Student: The target is a Streptomyces helicase-associated domain-containing protein, or one domain of it: MSQFRRCWQAERGPRLFERGLAAARQCREREGSLEDVPRKRVETIVDDAGVEQTIKLGVWLTNQRSRRGTLTEERAAALNELGIRWL

The starting design is an 80-residue minibinder: SEFREMVNIVEQIFQSDEDVAIKMIKRLLNILEKYPKEIPEVIKILEKHFKKHEKEDLSYKELEKLAEKIIEEIEKKLAQ

Structure prediction before any mutation:
Amino acid sequence: MSQFRRCWQAERGPRLFERGLAAARQCREREGSLEDVPRKRVETIVDDAGVEQTIKLGVWLTNQRSRRGTLTEERAAALNELGIRWL
Amino acid sequence: SEFREMVNIVEQIFQSDEDVAIKMIKRLLNILEKYPKEIPEVIKILEKHFKKHEKEDLSYKELEKLAEKIIEEIEKKLAQ
């Protein structure tokens, strides 16, 4: 096992799903729903380190919808709680 | 570190689909086992594709095709 694989395994791996959820939650809090988010929507969030992250929220939501049949139960539940429109 | 920088660029390119990003990183880890000193060259190739696609709104299937293209480009470059 390489030094790089050990480094990556010791750091939880990408947290992109969590960033997408945070962007979606922020958008929902501002606009009241996720039903009308355009594909081009960009959302800026502040991560745990205080750094601004620019998230392609519209594309991210579309990709979750496209993966609907293969999402884990945990991810599907998180998206349902936010009121994602599946169709 | 150069490794962290490489991971950050992958996360930027594939930010809209974590599963594609994770698969891409696993493929790069396999490449780096064979070419452990070549992270700077991998970063150059990744930065090129980031700049090319940073304003594009790619679907997850388009991201999968992009990942294949980038991996092929890296493998060809490092095998020279």

Where do they meet?

Tutor: The binder's first two helices cover the target's Phe4, Trp8, Pro14 and Leu16. Its acidic stretch from Asp17 to Asp19 faces target Arg67 and Arg75, and its loops reach target Arg39, Lys56 and Asn63. Every structure and outcome here is computed, not measured.

Student: What does the first round, E11V/Q15E/E18Y in the binder, do?

Tutor: It is predicted to be very harmful. No reliable complex emerges. Losing the salt bridges to target Arg19 and Arg75 may matter, but the substitutions cannot be separated.

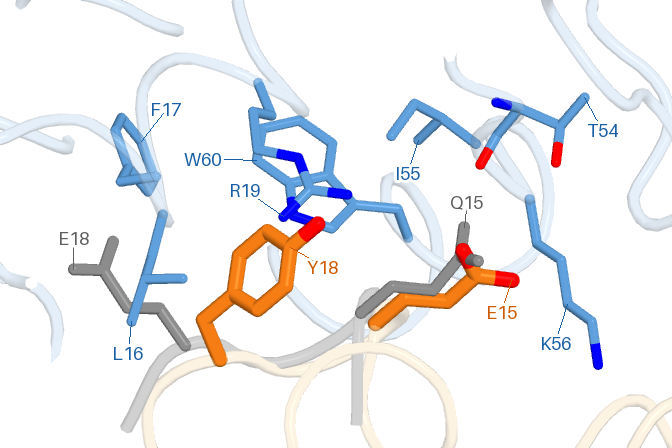
E18Y and Q15E are shown with old side chains gray, new ones orange, and target residues, including Leu16, Phe17 and Lys56, blue. Throughout, dashed lines are the polar contacts of just the one model drawn; the description keeps to bonds found in a majority of the models.

Student: And E18L/L29Q?

Tutor: This ranks far lower, with no dependable placement. Leucine cannot keep binder Glu18's salt bridge to target Arg75, while glutamine brings polarity to a position facing target Phe4 and Trp8. Either could hurt.

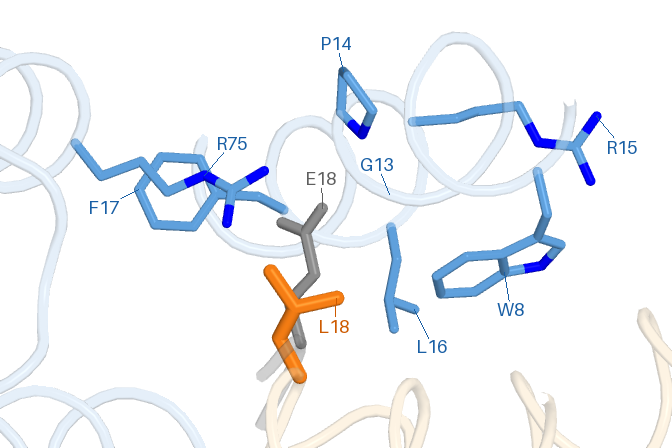
E18L is shown with target Pro14, Leu16, Phe17 and Arg75.

Student: What about L58F?

Tutor: It greatly underperforms in silico, leaving the docking uncertain. The binder's loop residue Leu58 only grazes target Arg39, Val59 and Asn63, so its contacts don't explain this.

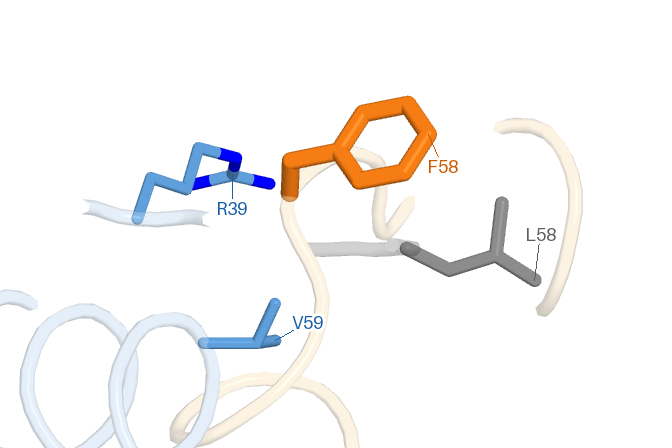
L58F is overlaid on the earlier pose beside target Arg39 and Val59.

Student: How does I22K/E33F/P36I fare?

Tutor: The prediction is severe damage, with no convincing complex. The substitutions put a charge where binder Ile22 meets target Trp8 and Pro14, remove a salt bridge to target Arg5, and replace a loop proline near target Phe4. Any might contribute.

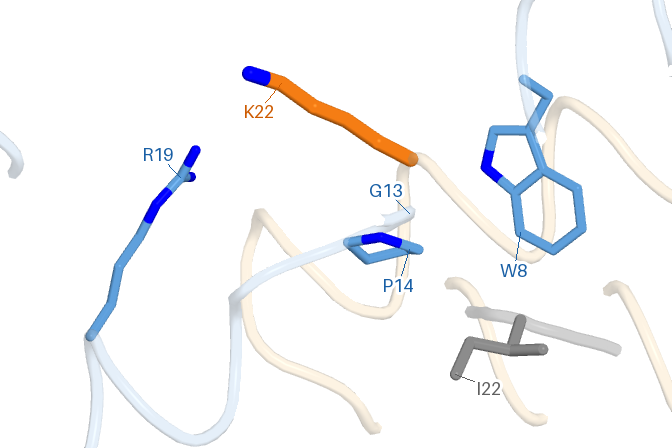
I22K is overlaid on the earlier pose beside target Trp8 and Pro14.

Student: And E11K/L29I?

Tutor: The pair is predicted to be helpful and becomes the current lead. In the binder's first helix, Lys11 gives up glutamate's salt bridge to target Arg19 but donates a hydrogen bond to the target's Pro14 backbone. In the second, Ile29 keeps leucine's contacts with target Phe4, Arg5 and Trp8. Neither earns the credit alone.

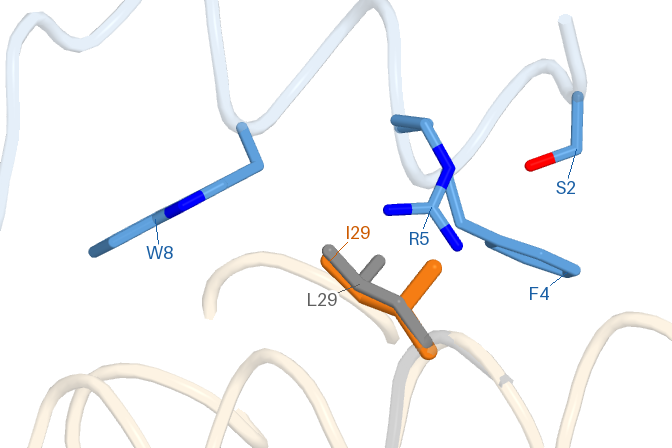
L29I is shown with target Phe4, Arg5 and Trp8.

Student: What does E56Q do to that lead?

Tutor: It is predicted to be harmless, ranking about level, and is not kept. This loop position hydrogen-bonds to target Lys56 through its backbone, as glutamine still does.

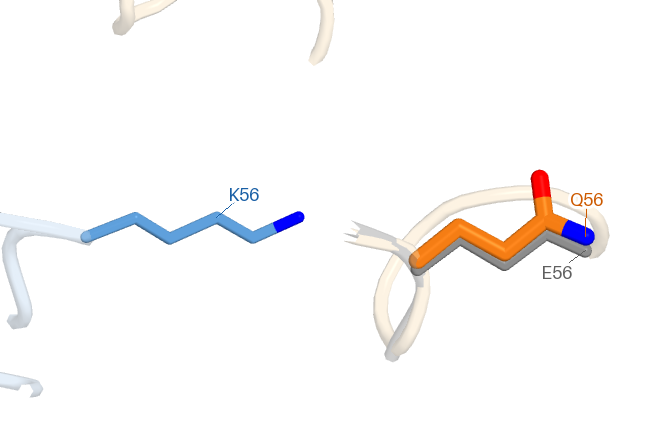
E56Q is shown with target Lys56.

Student: And E56D?

Tutor: Aspartate is also predicted to be tolerated, and the lead stays unchanged. The same backbone bond persists, which probably explains why neither side chain makes a difference.

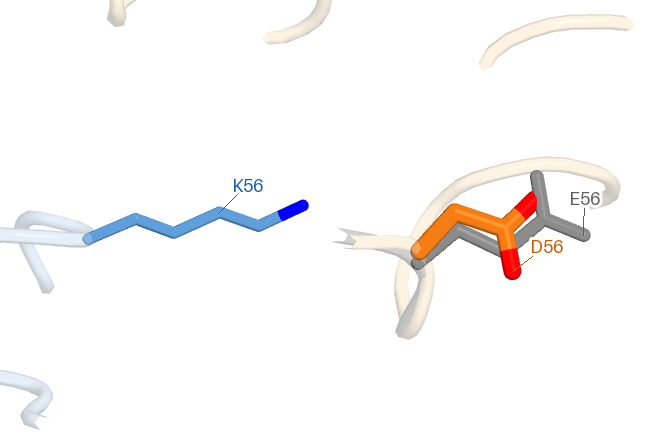
E56D is shown with target Lys56.

Student: What happens with Y60A?

Tutor: It outperforms the current lead in silico and is carried forward. In the binder's fourth helix, alanine keeps the backbone bond to target Asn63 but sheds tyrosine's contacts with target Ser66 and Arg67. Binder Gln15 gains a bond to the target's Thr54 backbone, although binder Asp19 loses its bridge to target Arg75. Perhaps less bulk lets the interface settle differently.

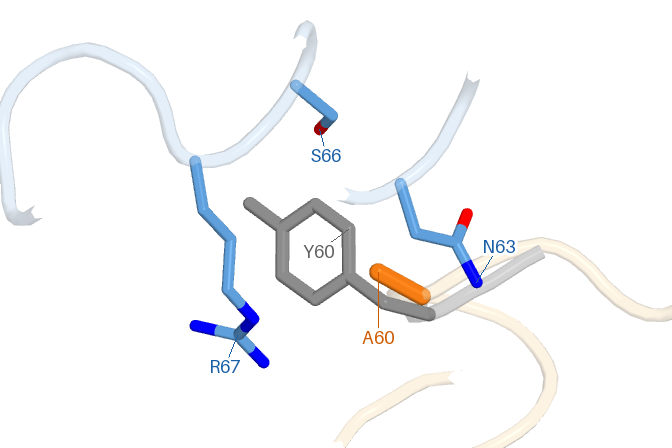
Y60A is shown with target Asn63, Ser66 and Arg67.

Student: How about E18Q/I25L/H53W?

Tutor: That round ranks far lower. Binder Gln18 bonds to target Gln64, abandoning glutamate's links to target Arg75 and the Leu16 and Phe17 backbone. Binder Leu25 loosens against target Trp8, and position 53 still only brushes target Lys56. The lost charge is a plausible but unisolated cause.

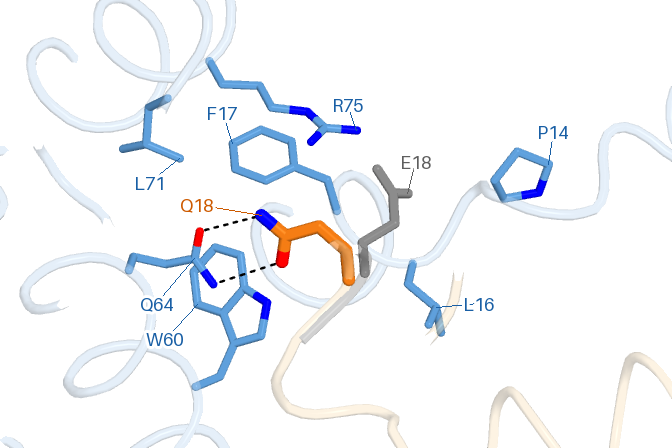
E18Q is shown with target Phe17, Gln64 and Arg75.

Student: And D57F?

Tutor: It is predicted to be very damaging to this lead. Binder Asp57 rests on target Val59 and bonds through its backbone to target Arg39. The variant has no trustworthy placement, so the cause is unclear.

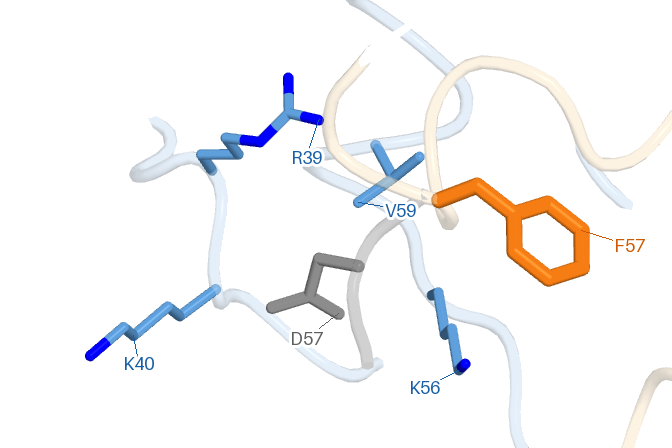
D57F is overlaid on the earlier pose beside target Arg39 and Val59.

Student: What about D19E/D57F/L58F?

Tutor: It underperforms heavily in silico, again without a reliable complex. It combines two loop substitutions that each ranked far lower alone, and lengthens the acid paired with target Arg67.

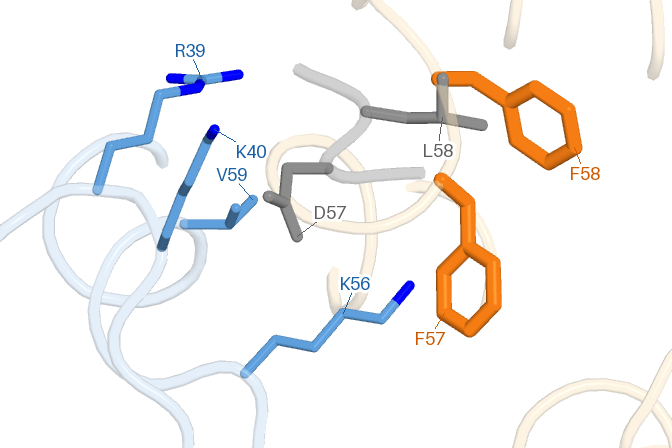
L58F and D57F are overlaid on the earlier pose beside target Arg39, Lys56 and Val59.

Student: And M24F/D57F/S59N?

Tutor: This is predicted to be advantageous, and all three enter the current lead. Binder Phe57 keeps the backbone bond and now lies against target Lys40, Val42 and Lys56, whose hydrocarbon portions suit a ring. Binder Glu62 gains a salt bridge to target Arg39. Since D57F alone ranks far lower, one or both companions apparently matter. Contacts don't show how: binder position 24 has no steady partner, and 59 only skims target Arg39 and Asn63, before and after.

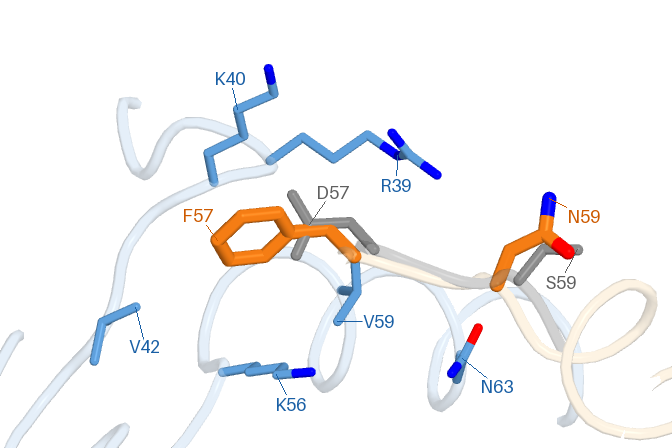
D57F and S59N are shown with target Arg39, Lys40, Val42 and Lys56.

Student: What does R4M/E18M do?

Tutor: It ranks much lower. Both methionines touch the target, but the salt bridges to the target's Glu11 and Arg75 disappear. Nonpolar contact seems a poor replacement for at least one charge pair.

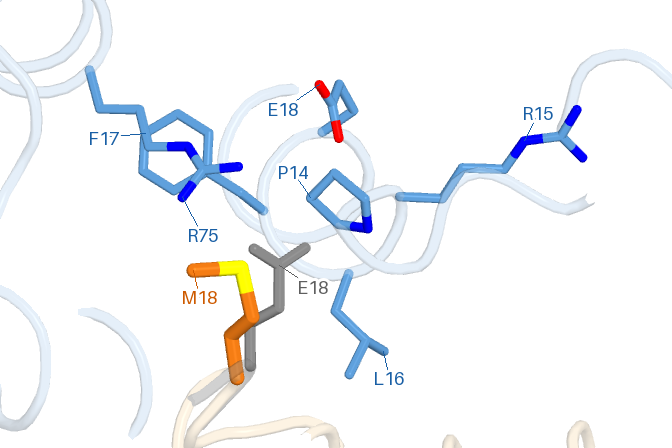
E18M is shown with target Leu16, Phe17 and Arg75.

Student: And S16K/V20L/E64L?

Tutor: The combination is predicted to be very harmful and cannot be docked with confidence. Binder Ser16 bonds through its backbone to target Asn63, while binder Val20 grazes target Arg67 and binder Glu64 pairs with it. Adding positive charge and removing negative charge may suit this basic patch poorly.

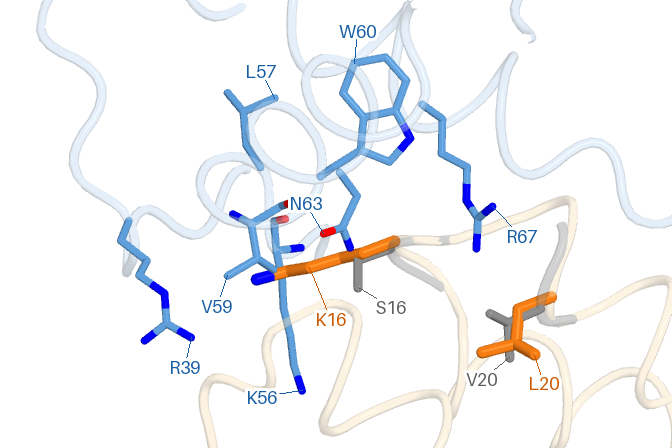
S16K and V20L are overlaid on the earlier pose beside target Trp60, Asn63 and Arg67.

Student: How does K11R/L32M/E54L compare?

Tutor: It ranks lower. Binder Arg11 still touches target Leu16 but loses lysine's bond and packing with target Pro14. Binder Met32 retains contact with target Phe4, and binder Leu54 the backbone bond to target Lys56, so suspicion falls on position 11, without proof.

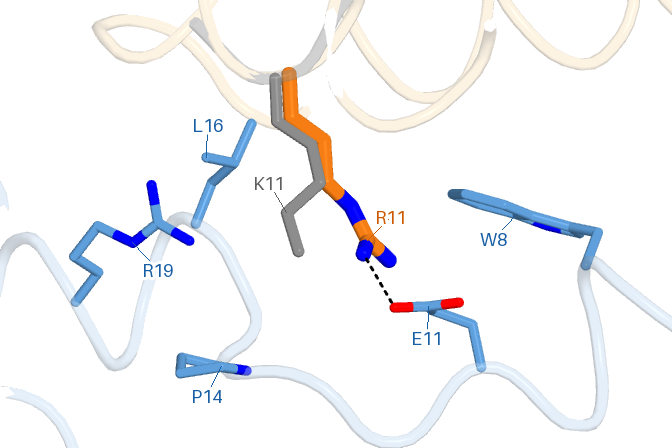
K11R is shown with target Pro14, Leu16 and Arg19.

Student: And D17E?

Tutor: It underperforms sharply in silico. The salt bridge to target Arg67 survives, but binder Asp19 stops packing there and binder Glu62 loses its bridge to target Arg39. The extra length may shift the fit, though that hardly explains so large a drop.

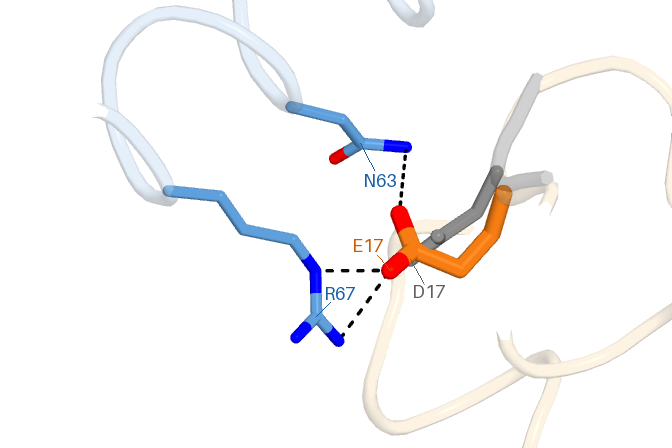
D17E is shown with target Asn63 and Arg67.

Student: What about Q15N?

Tutor: It is predicted to be harmful. Binder Gln15 hydrogen-bonds to the backbone of target Thr54 and Lys56. Asparagine loses both bonds, probably because its amide falls short.

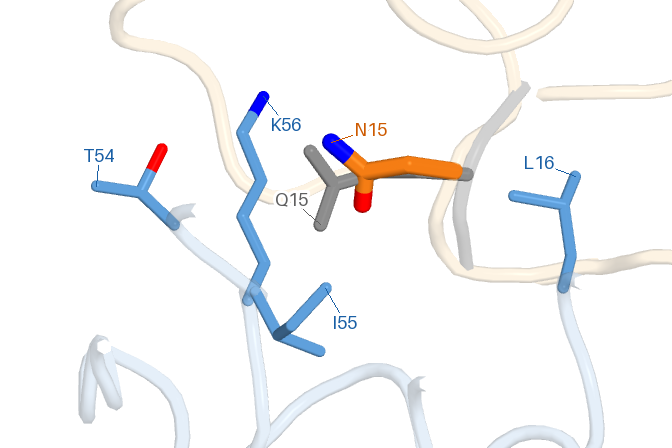
Q15N is shown with target Thr54 and Lys56.

Student: And K11Y?

Tutor: Tyrosine ranks lower. It gains a hydrogen bond to target Trp8 but leaves target Pro14, as do binder Glu18 and Ile22. As with arginine, losing hold of that proline seems costly.

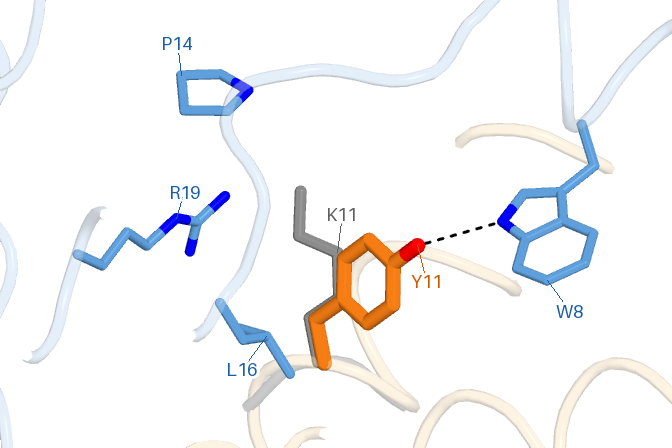
K11Y is shown with target Trp8, Pro14 and Leu16.

Student: What does I25E do?

Tutor: It is predicted to be damaging. Glutamate stays on target Trp8 and adds a salt bridge to target Arg12, but binder Lys11 loses target Pro14 and Leu16. The new pair apparently fails to repay that loss.

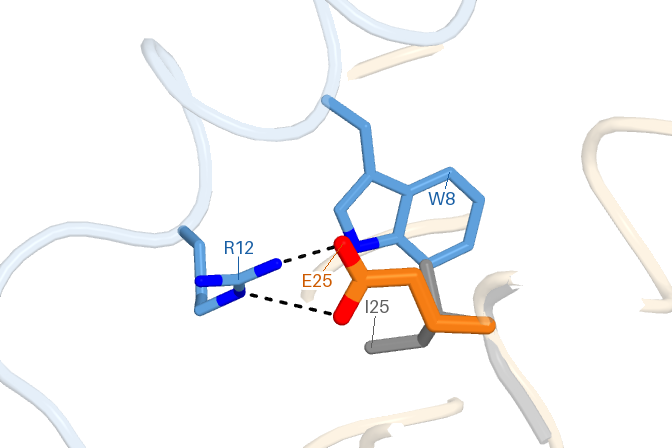
I25E is shown with target Trp8 and Arg12.

Student: Which design ranks highest overall?

Tutor: The one carrying E11K/M24F/L29I/D57F/S59N/Y60A, which ranks far above the start and has a confidently predicted interface: SEFREMVNIVKQIFQSDEDVAIKFIKRLINILEKYPKEIPEVIKILEKHFKKHEKEFLNAKELEKLAEKIIEEIEKKLAQ

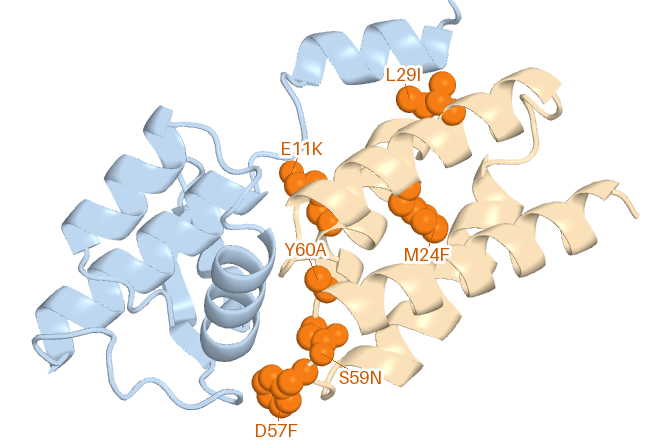
The final complex shows the target pale blue, the binder pale orange, and side chains changed from the start as orange spheres.

Student: What does this target want from a binder?

Tutor: The predictions favor nonpolar side chains at binder positions 3, 22, 25, 29 and 32, covering target Phe4, Trp8 and Pro14. They favor the binder's Asp17, Glu18, Asp19 and Glu64 opposite target Arg67 and Arg75, with binder Arg4 and Glu33 pairing with target Glu11 and Arg5. Binder Lys11 and Gln15 appear to have the reach needed for the target's backbone. A small residue is favored at binder position 60, and phenylalanine at 57 only in the company of M24F/S59N, while 56 accepts glutamine or aspartate.

They disfavor lengthening binder Asp17, shortening its Gln15, or placing tyrosine at 11, glutamate at 25 or phenylalanine at 58. Every round replacing binder Glu18 ranks far lower, though none changes it alone. They also argue against gaining a new bond at the expense of contacts around target Pro14.